# Refining a minibinder against a Bradyrhizobium DUF3658 protein

The target was a DUF3658 domain-containing protein from Bradyrhizobium. Its binding site was formed mostly by helices and loops, with nonpolar patches set among acidic and basic side chains.

Target sequence: MEREQAIQINDQLVIAHEAMKKARIAIAELGKQERLELDGPLYDLLLELEWQVMLPLYEQFRDLMKLELHEELPPPTSELKWSDVRLPRGATEAALDDVIMSALTSRWQKVAMIIGVAMADCEKLKLPIAPEMIGARLRFLSHADRIEGVGDLRRWGHSEVRLKDEPISALRRG

The starting design was a 65-residue minibinder with two helices joined by a loop, and all three segments met the target.

Starting binder sequence: SESLEIIVAFLKIMMEDTIIRIYSGKGSSPASPPGPLTEEEKENLKEDLRTLRKLYKKFRRKARQ

Predicted complex (target, then binder):
């Protein structure tokens, strides 16, 4: 693809992207149910435009990328310590640990990712667990050396966690 | 409810961050060396993105109820 063609294509993609963002701003002024019904499908389309078309173009023509794909949202953080957590009725520490351990893998993944997966599982299981409680539990488990952690786990987007390596599993089943 | 709105917003942030990491190779990770992603790392992040999209769609639908 010639650079002049890429510029012409990108100009139209940026216009389309901005129009969709403006539509999302207008949707944000609607009532809660209407926001959830309209913003969701529109956001899906915006992500597909970004992922399938715009970003591959910018891999070839990096200087054309003027699009900020992240909003200026506060980074998710929490100072909550596990010692200060009081679990709500219907939730146990063992149930929360089962959810957390099921969400973890052997790969380094951001704490924010693990909290998101664990929150989804808590909702399925009807465990009334707040995301800050999951974050506090992850920090506790990391300090107790039951999981591996790197970075400041209070900064969910800038820290990572994983399962500890197991010794040979066959020996444990014996 | 307010809990579901928080979950949906959180999943959006995670999907956007994952997309940027896959295609730009930018973004810090204290567990990984700086530099371009390997093909294995890209595939792992694409799998993460697929999971996040499924969860997002599920909670978006639930929040409408």
């Amino acid at each position: 693809m010639e650079r002049e063609q890429a510029i012409q294509i990108n100009d139209q993609l940026v216009i389309a992207h901005e129009a969709m963002k403006k539509a999302r701003i207008a949707i944000a002024e609607l009532g809660k149910q209407e926001r959830l019904e309209l913003d969701g499908p529109l956001y899906d389309l915006l992500l597909e435009l970004e992922w399938q078309v715009m970003l591959p173009l910018y891999e070839q023509f990096r200087d054309l990328m003027k699009l900020e794909l992240h909003e200026e949202l506060p980074p998710p953080t929490s100072e909550l310590k596990w010692s200060d957590v009081r679990l709500p009725r219907g939730a146990t520490e063992a149930a929360l640990d089962d959810v957390i351990m099921s969400a973890l893998t052997s790969r380094w993944q951001k704490v924010a990712m693990i909290i998101g997966v664990a929150m989804a599982d808590c909702e399925k299981l009807k465990l009334p667990i707040a995301p800050e409680m999951i974050g506090a539990r992850l920090r506790f488990l990391s300090h107790a050396d039951r999981i591996e952690g790197v970075g400041d786990l209070r900064r969910w987007g800038h820290s990572e966690v994983r399962l500890k390596d197991e010794p040979i599993s066959a020996l444990r089943r014996g | 409810s307010e809990s579901l709105e928080i979950i949906v917003a959180f999943l959006k942030i995670m999907m956007e961050d994952t997309i940027i990491r896959i295609y730009s190779g930018k973004g810090s990770s204290p567990a990984s060396p700086p530099g371009p992603l390997t093909e294995e790392e890209k595939e792992n992040l694409k799998e993460d993105l697929r999971t996040l999209r499924k969860l997002y769609k599920k909670f978006r639908r639930k929040a409408r109820q």

Every structure and binding outcome below was computed, and none was backed by an experiment. In each round, a script made one substitution in the incumbent, the best design so far. A variant replaced the incumbent only if it was predicted to bind better, so ties were not carried forward.

## Round 1: R53H

For the R53H variant, predicted affinity stayed level with that of the starting design. On the binder's second helix, R53 had formed a salt bridge with target E48. Histidine still touched E48 and made a hydrogen bond to target D44. The new polar contact may have made up for the lost charge pair, and the incumbent kept its arginine.

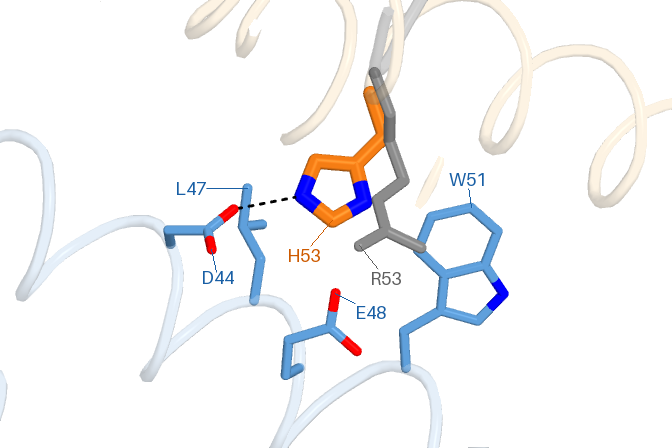
R53H beside target D44, L47, E48 and W51, with the old side chain in gray, the new one in orange and target residues in blue. Each close-up shows one of several predicted models, with close polar atoms joined by dashes; the description keeps to bonds found in a majority of the models.

## Round 2: Y56R

Y56R seemed to leave predicted affinity intact. The tyrosine, on the second helix, had rested against target Y43 and hydrogen-bonded to the backbone of target G40. Arginine kept the Y43 contact and traded the hydrogen bond for a salt bridge with target D44, while binder K12 lost its bridge to target D39. Gains and losses apparently cancelled, and Y56 stayed.

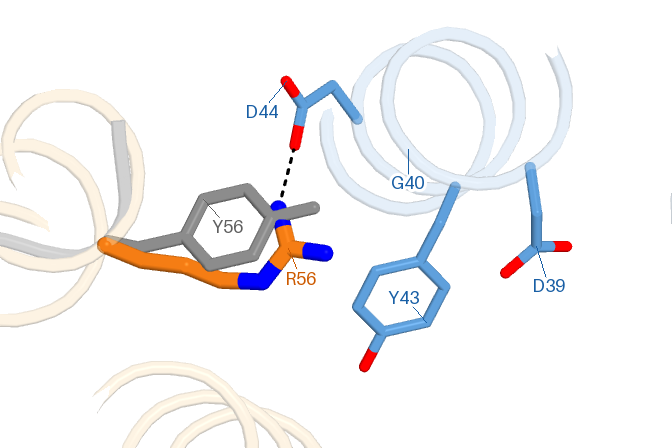
Y56R with target D39, G40, Y43 and D44.

## Round 3: L49Y

Against the incumbent, L49Y likely tied on modelled binding. Both side chains lay against target W51 from the second helix. Elsewhere, binder E16 reached target H70, and binder L55 lost touch with target V117. The larger aromatic side chain found no additional partner of its own, and leucine was retained.

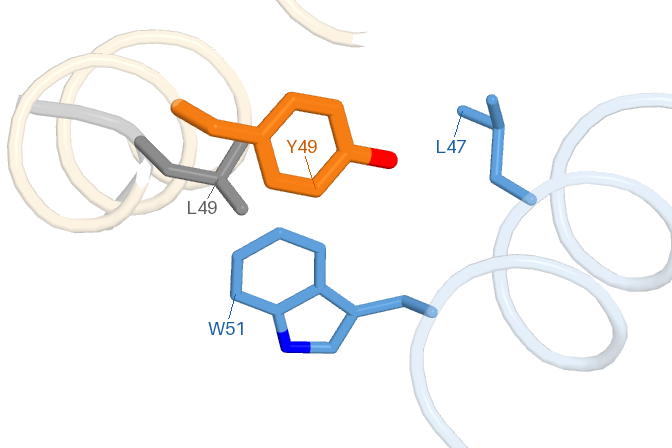
L49Y next to target L47 and W51.

## Round 4: Q65H

With Q65H, the binder was predicted to bind about as strongly as before. Neither residue made a steady target contact from this position at the binder's C-terminus. Binder E16 and I19 gained contacts with target H70 and L69, respectively, but these had no evident link to the substitution. The starting design remained the incumbent.

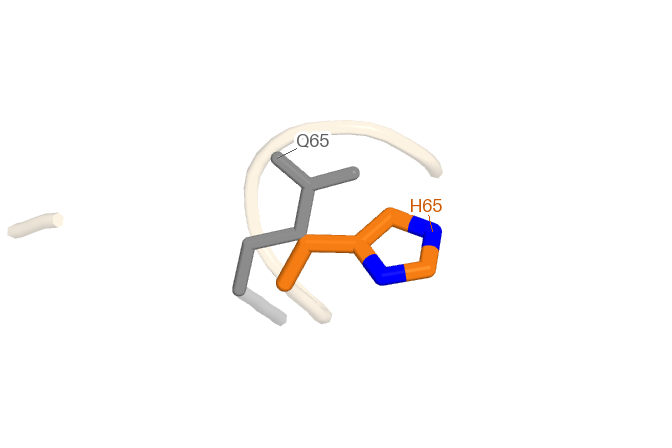
Q65H, with no target residue near enough to be drawn.

## Round 5: F10A

The F10A variant was predicted to be far better able to bind the target. On the first helix, F10 had touched target P76, A112, I115, G116, M119 and W156, whereas alanine reached only P76. Its neighbours, however, gained ground: binder S3 met target P131, binder I6 met target W156, and binder I7 met target I115. Binder F59 lost contact with target E123.

A plausible reading was that the bulky ring had propped the helix away from the surface, and that a methyl group let it settle. A side chain with many contacts can still hinder the fit around it. F10A was carried forward.

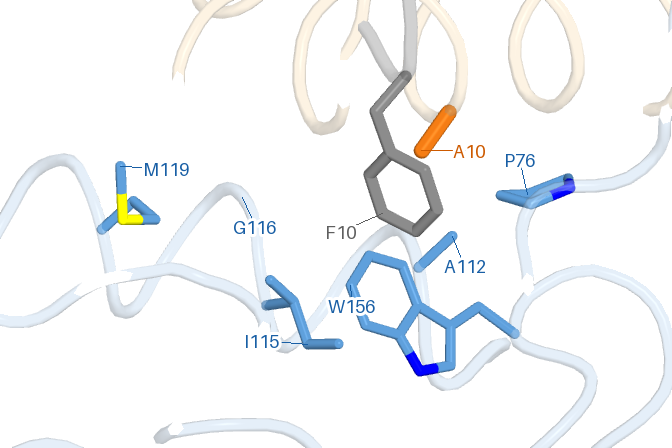
F10A among target P76, A112, I115, G116, M119 and W156.

## Round 6: Y23A

The substitution was Y23A, and the predicted hold on the target was neither tighter nor looser than that of the F10A incumbent. At the end of the first helix, tyrosine had contacted target L55, Y58, E59 and M65. Alanine kept Y58 and M65, and its backbone hydrogen-bonded to target R62.

Binder I19 gained target W51, and binder I22 gained target E59 and a backbone hydrogen bond to R62, but binder K12 and I13 both lost target L73. The exchange appeared even, so the substitution was not adopted in this round.

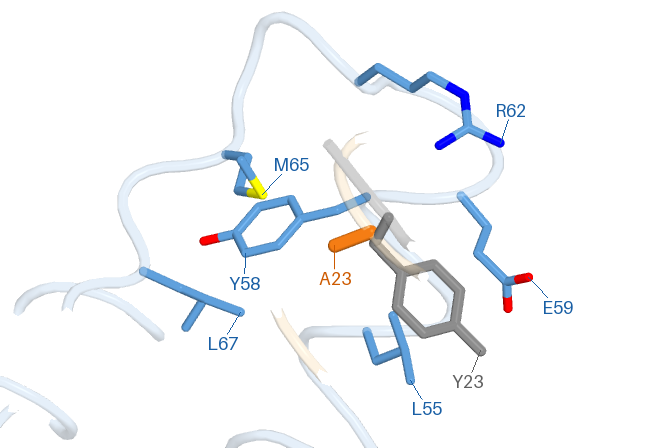
Y23A with target L55, Y58, E59, R62 and M65.

## Round 7: I7L

For the I7L variant, computed affinity stayed level with the incumbent's. Leucine preserved this first-helix position's contacts with target I115, G116 and M119 and added P131. Binder A31 gained target E160, while binder K12 and I13 lost target L73. The nonpolar patch seemed to accept either isomer, and isoleucine stayed.

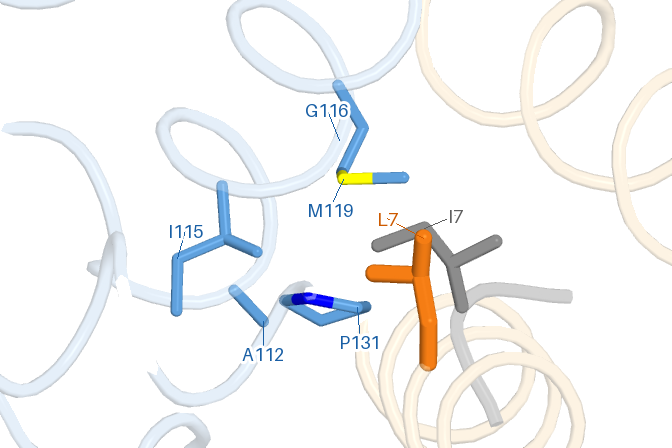
I7L beside target A112, I115, G116, M119 and P131.

## Round 8: E16F

E16F appeared to leave modelled affinity unchanged. On the first helix, glutamate had hydrogen-bonded to target Y43 and touched target H70. Phenylalanine could not make that bond, but lay against both H70 and target L69. The added nonpolar contact may have offset the polar loss, and E16 was kept.

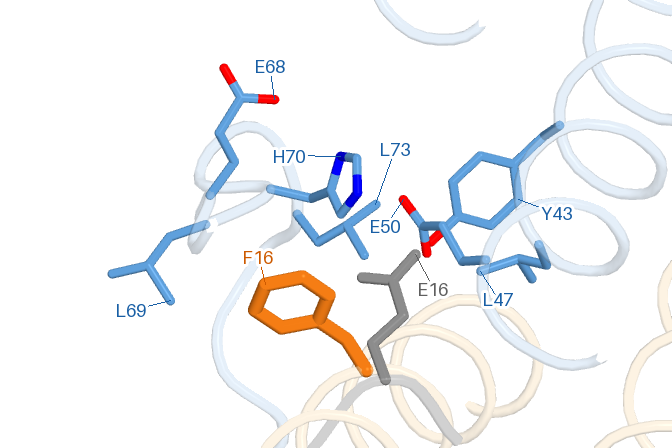
E16F near target Y43, E50, L69 and H70.

## Round 9: I19L

I19L likely tied with the incumbent on predicted binding. Leucine maintained the first helix's contact with target L55 and also reached target E50. The backbone of binder A31 gained a hydrogen bond to target E160, while binder Y23 lost target Y58. Moving the side chain's branch point seemed to matter little, and the incumbent stood.

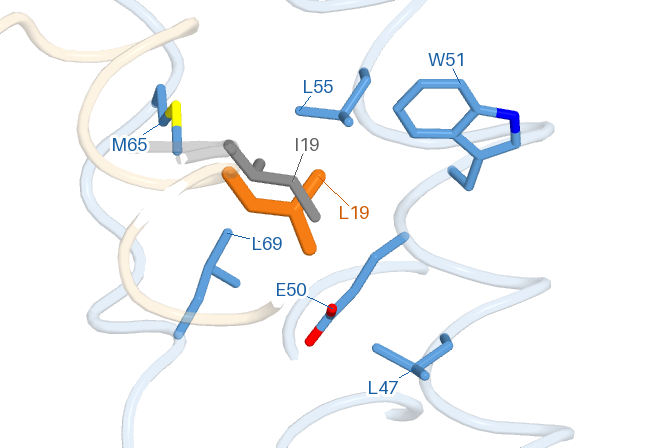
I19L with target L47, E50, W51 and L55.

## Round 10: D48L

With D48L, the binder was predicted to bind far less strongly. From the second helix, aspartate had made a salt bridge with target R107, a hydrogen bond to target Q109 and a contact with target M113. Leucine retained only M113. Binder N44 also lost R107, and binder I7 and M14 lost target G116 and G157, respectively.

Leucine resembles aspartate in shape, but its side chain has no charge and cannot accept hydrogen bonds. The carboxylate's interactions probably anchored this part of the binder, and D48 was retained.

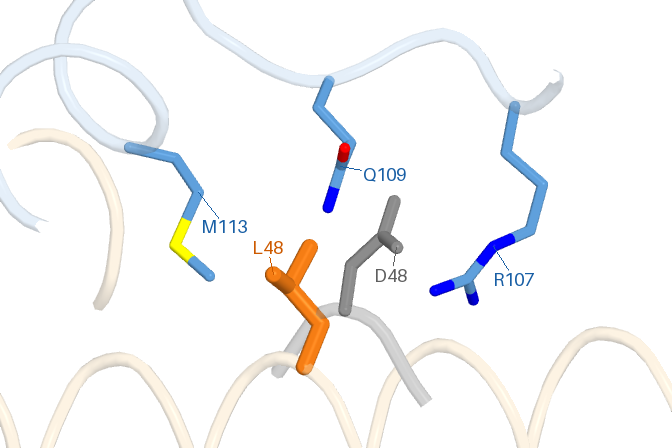
D48L facing target R107, Q109 and M113.

## Round 11: M14D

M14D was predicted to leave the binder better able to bind the target. On the first helix, methionine had touched target K110, A112 and G157, while aspartate touched only K110. Binder I7 gained target A112 and W156 but lost G116, binder A10 gained W156, and binder K12 and I13 lost target L73.

A negative charge may have suited the neighbourhood of the lysine, although no salt bridge between them was modelled. The shorter side chain may also have eased the helix toward W156, and this round could not separate size from charge. M14D joined F10A in the incumbent.

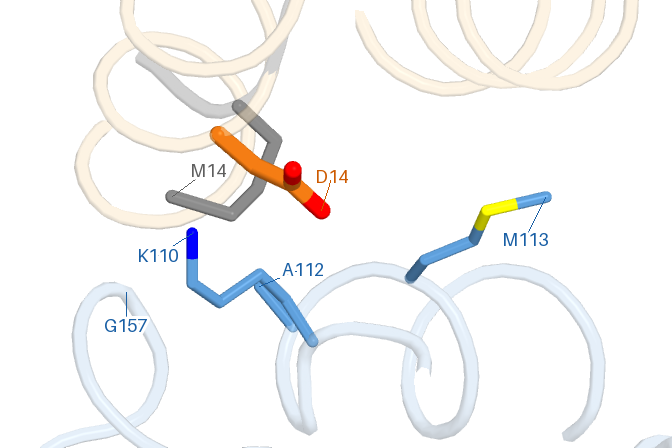
M14D beside target K110, A112, M113 and G157.

## Round 12: I20F

The substitution was I20F, and the computed hold on the target was about the same. Isoleucine had rested on target M65 near the end of the first helix, whereas phenylalanine only grazed target M65 and E68. The ring apparently found no snug place to sit, and I20 stayed.

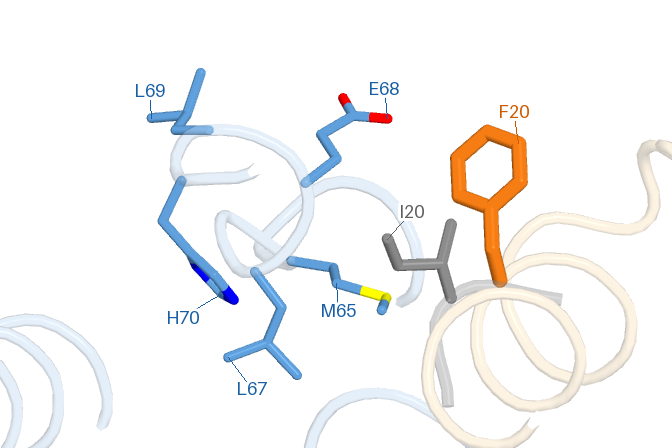
I20F near target M65, L67, E68 and L69.

## Round 13: I7F

For the I7F variant, predicted affinity held level. Phenylalanine kept target I115, P131 and W156, gave up A112 and M119, and added G116. Binder P30 gained target G151, while binder S3 lost P131 and binder F59 lost G116. Together with I7L, this suggested that position 7 tolerated several hydrophobic shapes. The incumbent was unchanged.

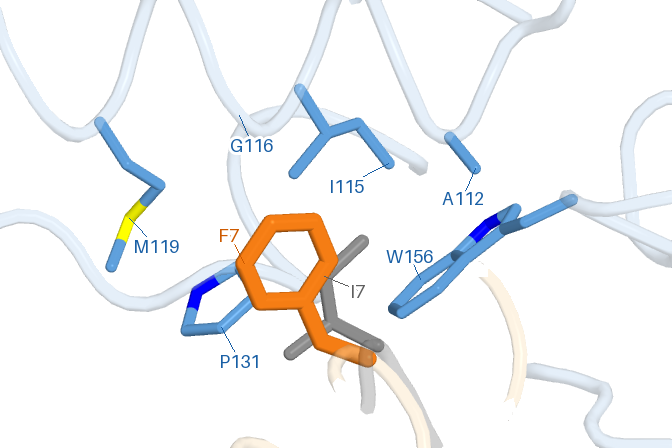
I7F among target A112, I115, G116, M119, P131 and W156.

## Round 14: K58L

K58L seemed to leave computed affinity intact. On the second helix, lysine had contacted target A120 and formed a salt bridge with target E123. Leucine merely brushed A120, and binder I7 lost target M119. The bridge may have been dispensable because binder K62 also paired with E123. K58 remained in place.

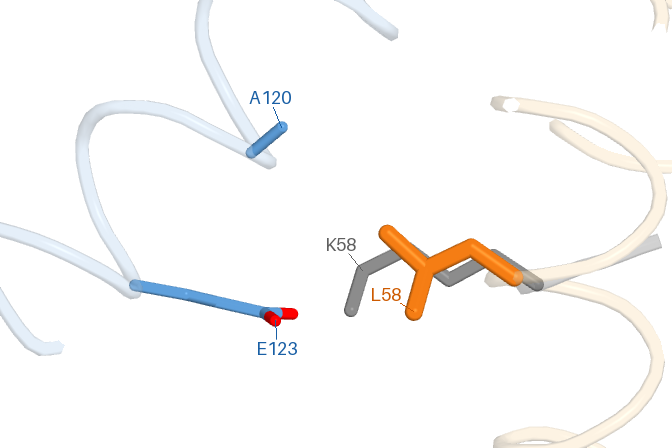
K58L with target A120 and E123.

## Round 15: K62N

Against the incumbent, K62N likely tied on predicted binding. One helical turn beyond position 58, lysine had lain against target E123 and formed a salt bridge with it. The shorter, neutral asparagine hardly reached that residue. Either the binder's lysines covered for each other, or these bridges contributed little, as is common near solvent. K62 was kept.

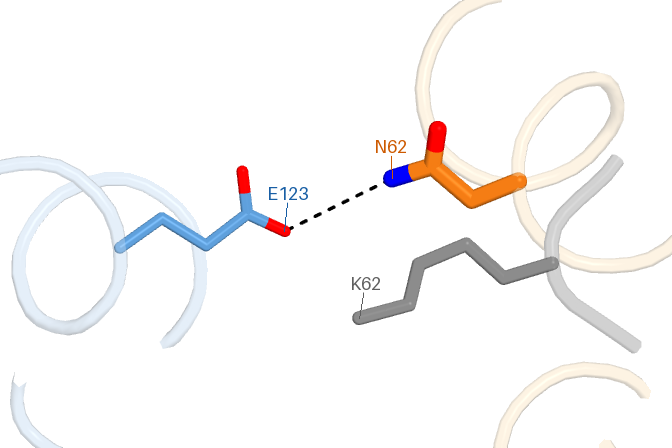
K62N next to target E123.

## Round 16: Y23A

With Y23A, now made in the incumbent carrying F10A and M14D, the binder was predicted to bind more strongly. Alanine gave up target L55, Y58 and E59, kept M65, and again made a backbone hydrogen bond to target R62. Binder I22 replaced binder I19 against target L55, binder D17 reached target L69, and the backbone of binder S28 hydrogen-bonded to target K110.

Removing the ring may have let the helix end and the following loop fit more closely. The same substitution had tied in round 6, when the only difference in sequence was the absence of M14D, so its benefit appeared to depend on that background. Y23A was carried forward.

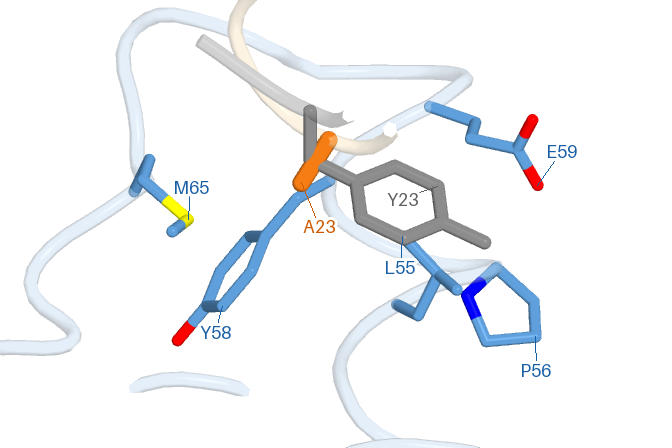
Y23A beside target L55, P56, Y58, E59 and M65.

## Round 17: I6Q

The I6Q variant was expected to be about as able to bind as the incumbent. Early in the first helix, isoleucine had leaned on target P76 and W156. Glutamine instead hydrogen-bonded to the backbone of target T77, and binder A23 gained target Y58. A polar contact apparently stood in for nonpolar ones, and I6 was retained.

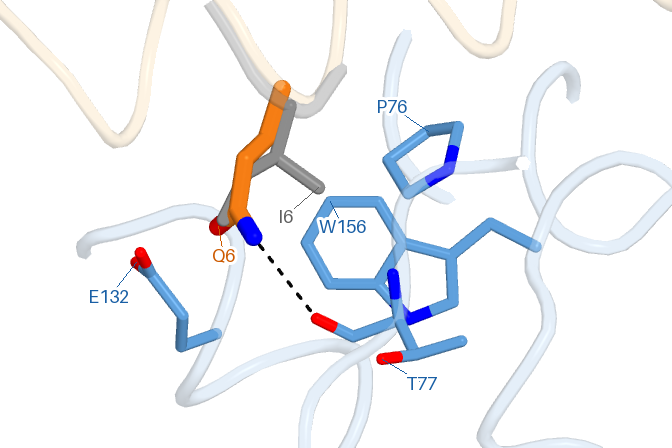
I6Q with target P76, T77, E132 and W156.

## The final design and what the target wanted

The best design carried F10A, M14D and Y23A. It was predicted to bind far better than the start, with a confidently modelled interface.

Final binder sequence: SESLEIIVAALKIDMEDTIIRIASGKGSSPASPPGPLTEEEKENLKEDLRTLRKLYKKFRRKARQ

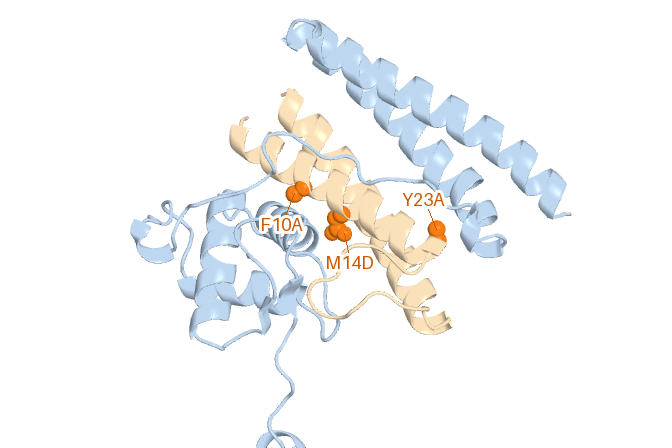
The whole final complex, with the target in pale blue, the binder in pale orange and the side chains changed by F10A, M14D and Y23A as orange spheres.

On the binder's first helix, the predictions favored small side chains at selected positions among larger hydrophobic ones. Alanine suited position 10, beside target P76 and W156, and a short acidic residue suited position 14, beside target K110. With both present, alanine was also preferred at position 23, near target R62 and M65. Position 7 covered the nonpolar patch around target I115, where leucine and phenylalanine each did about as well as isoleucine.

On the second helix, the clearest preference was for aspartate at position 48, paired with target R107 and Q109. Binder L49 and Y56 lay against target W51 and Y43, respectively, and binder R53, K58 and K62 met acidic partners, but each tolerated the replacement tried. In the loop, binder S29 and P30 engaged target E160, though neither was varied.

The predictions argued against a bulky ring at position 10, a leucine in place of the carboxylate at 48, and methionine at 14. Adding aromatic bulk at positions 7, 16, 20 or 49 brought no clear gain. Overall, they favored a binder that kept its acidic anchor and left its first helix room to settle against the target.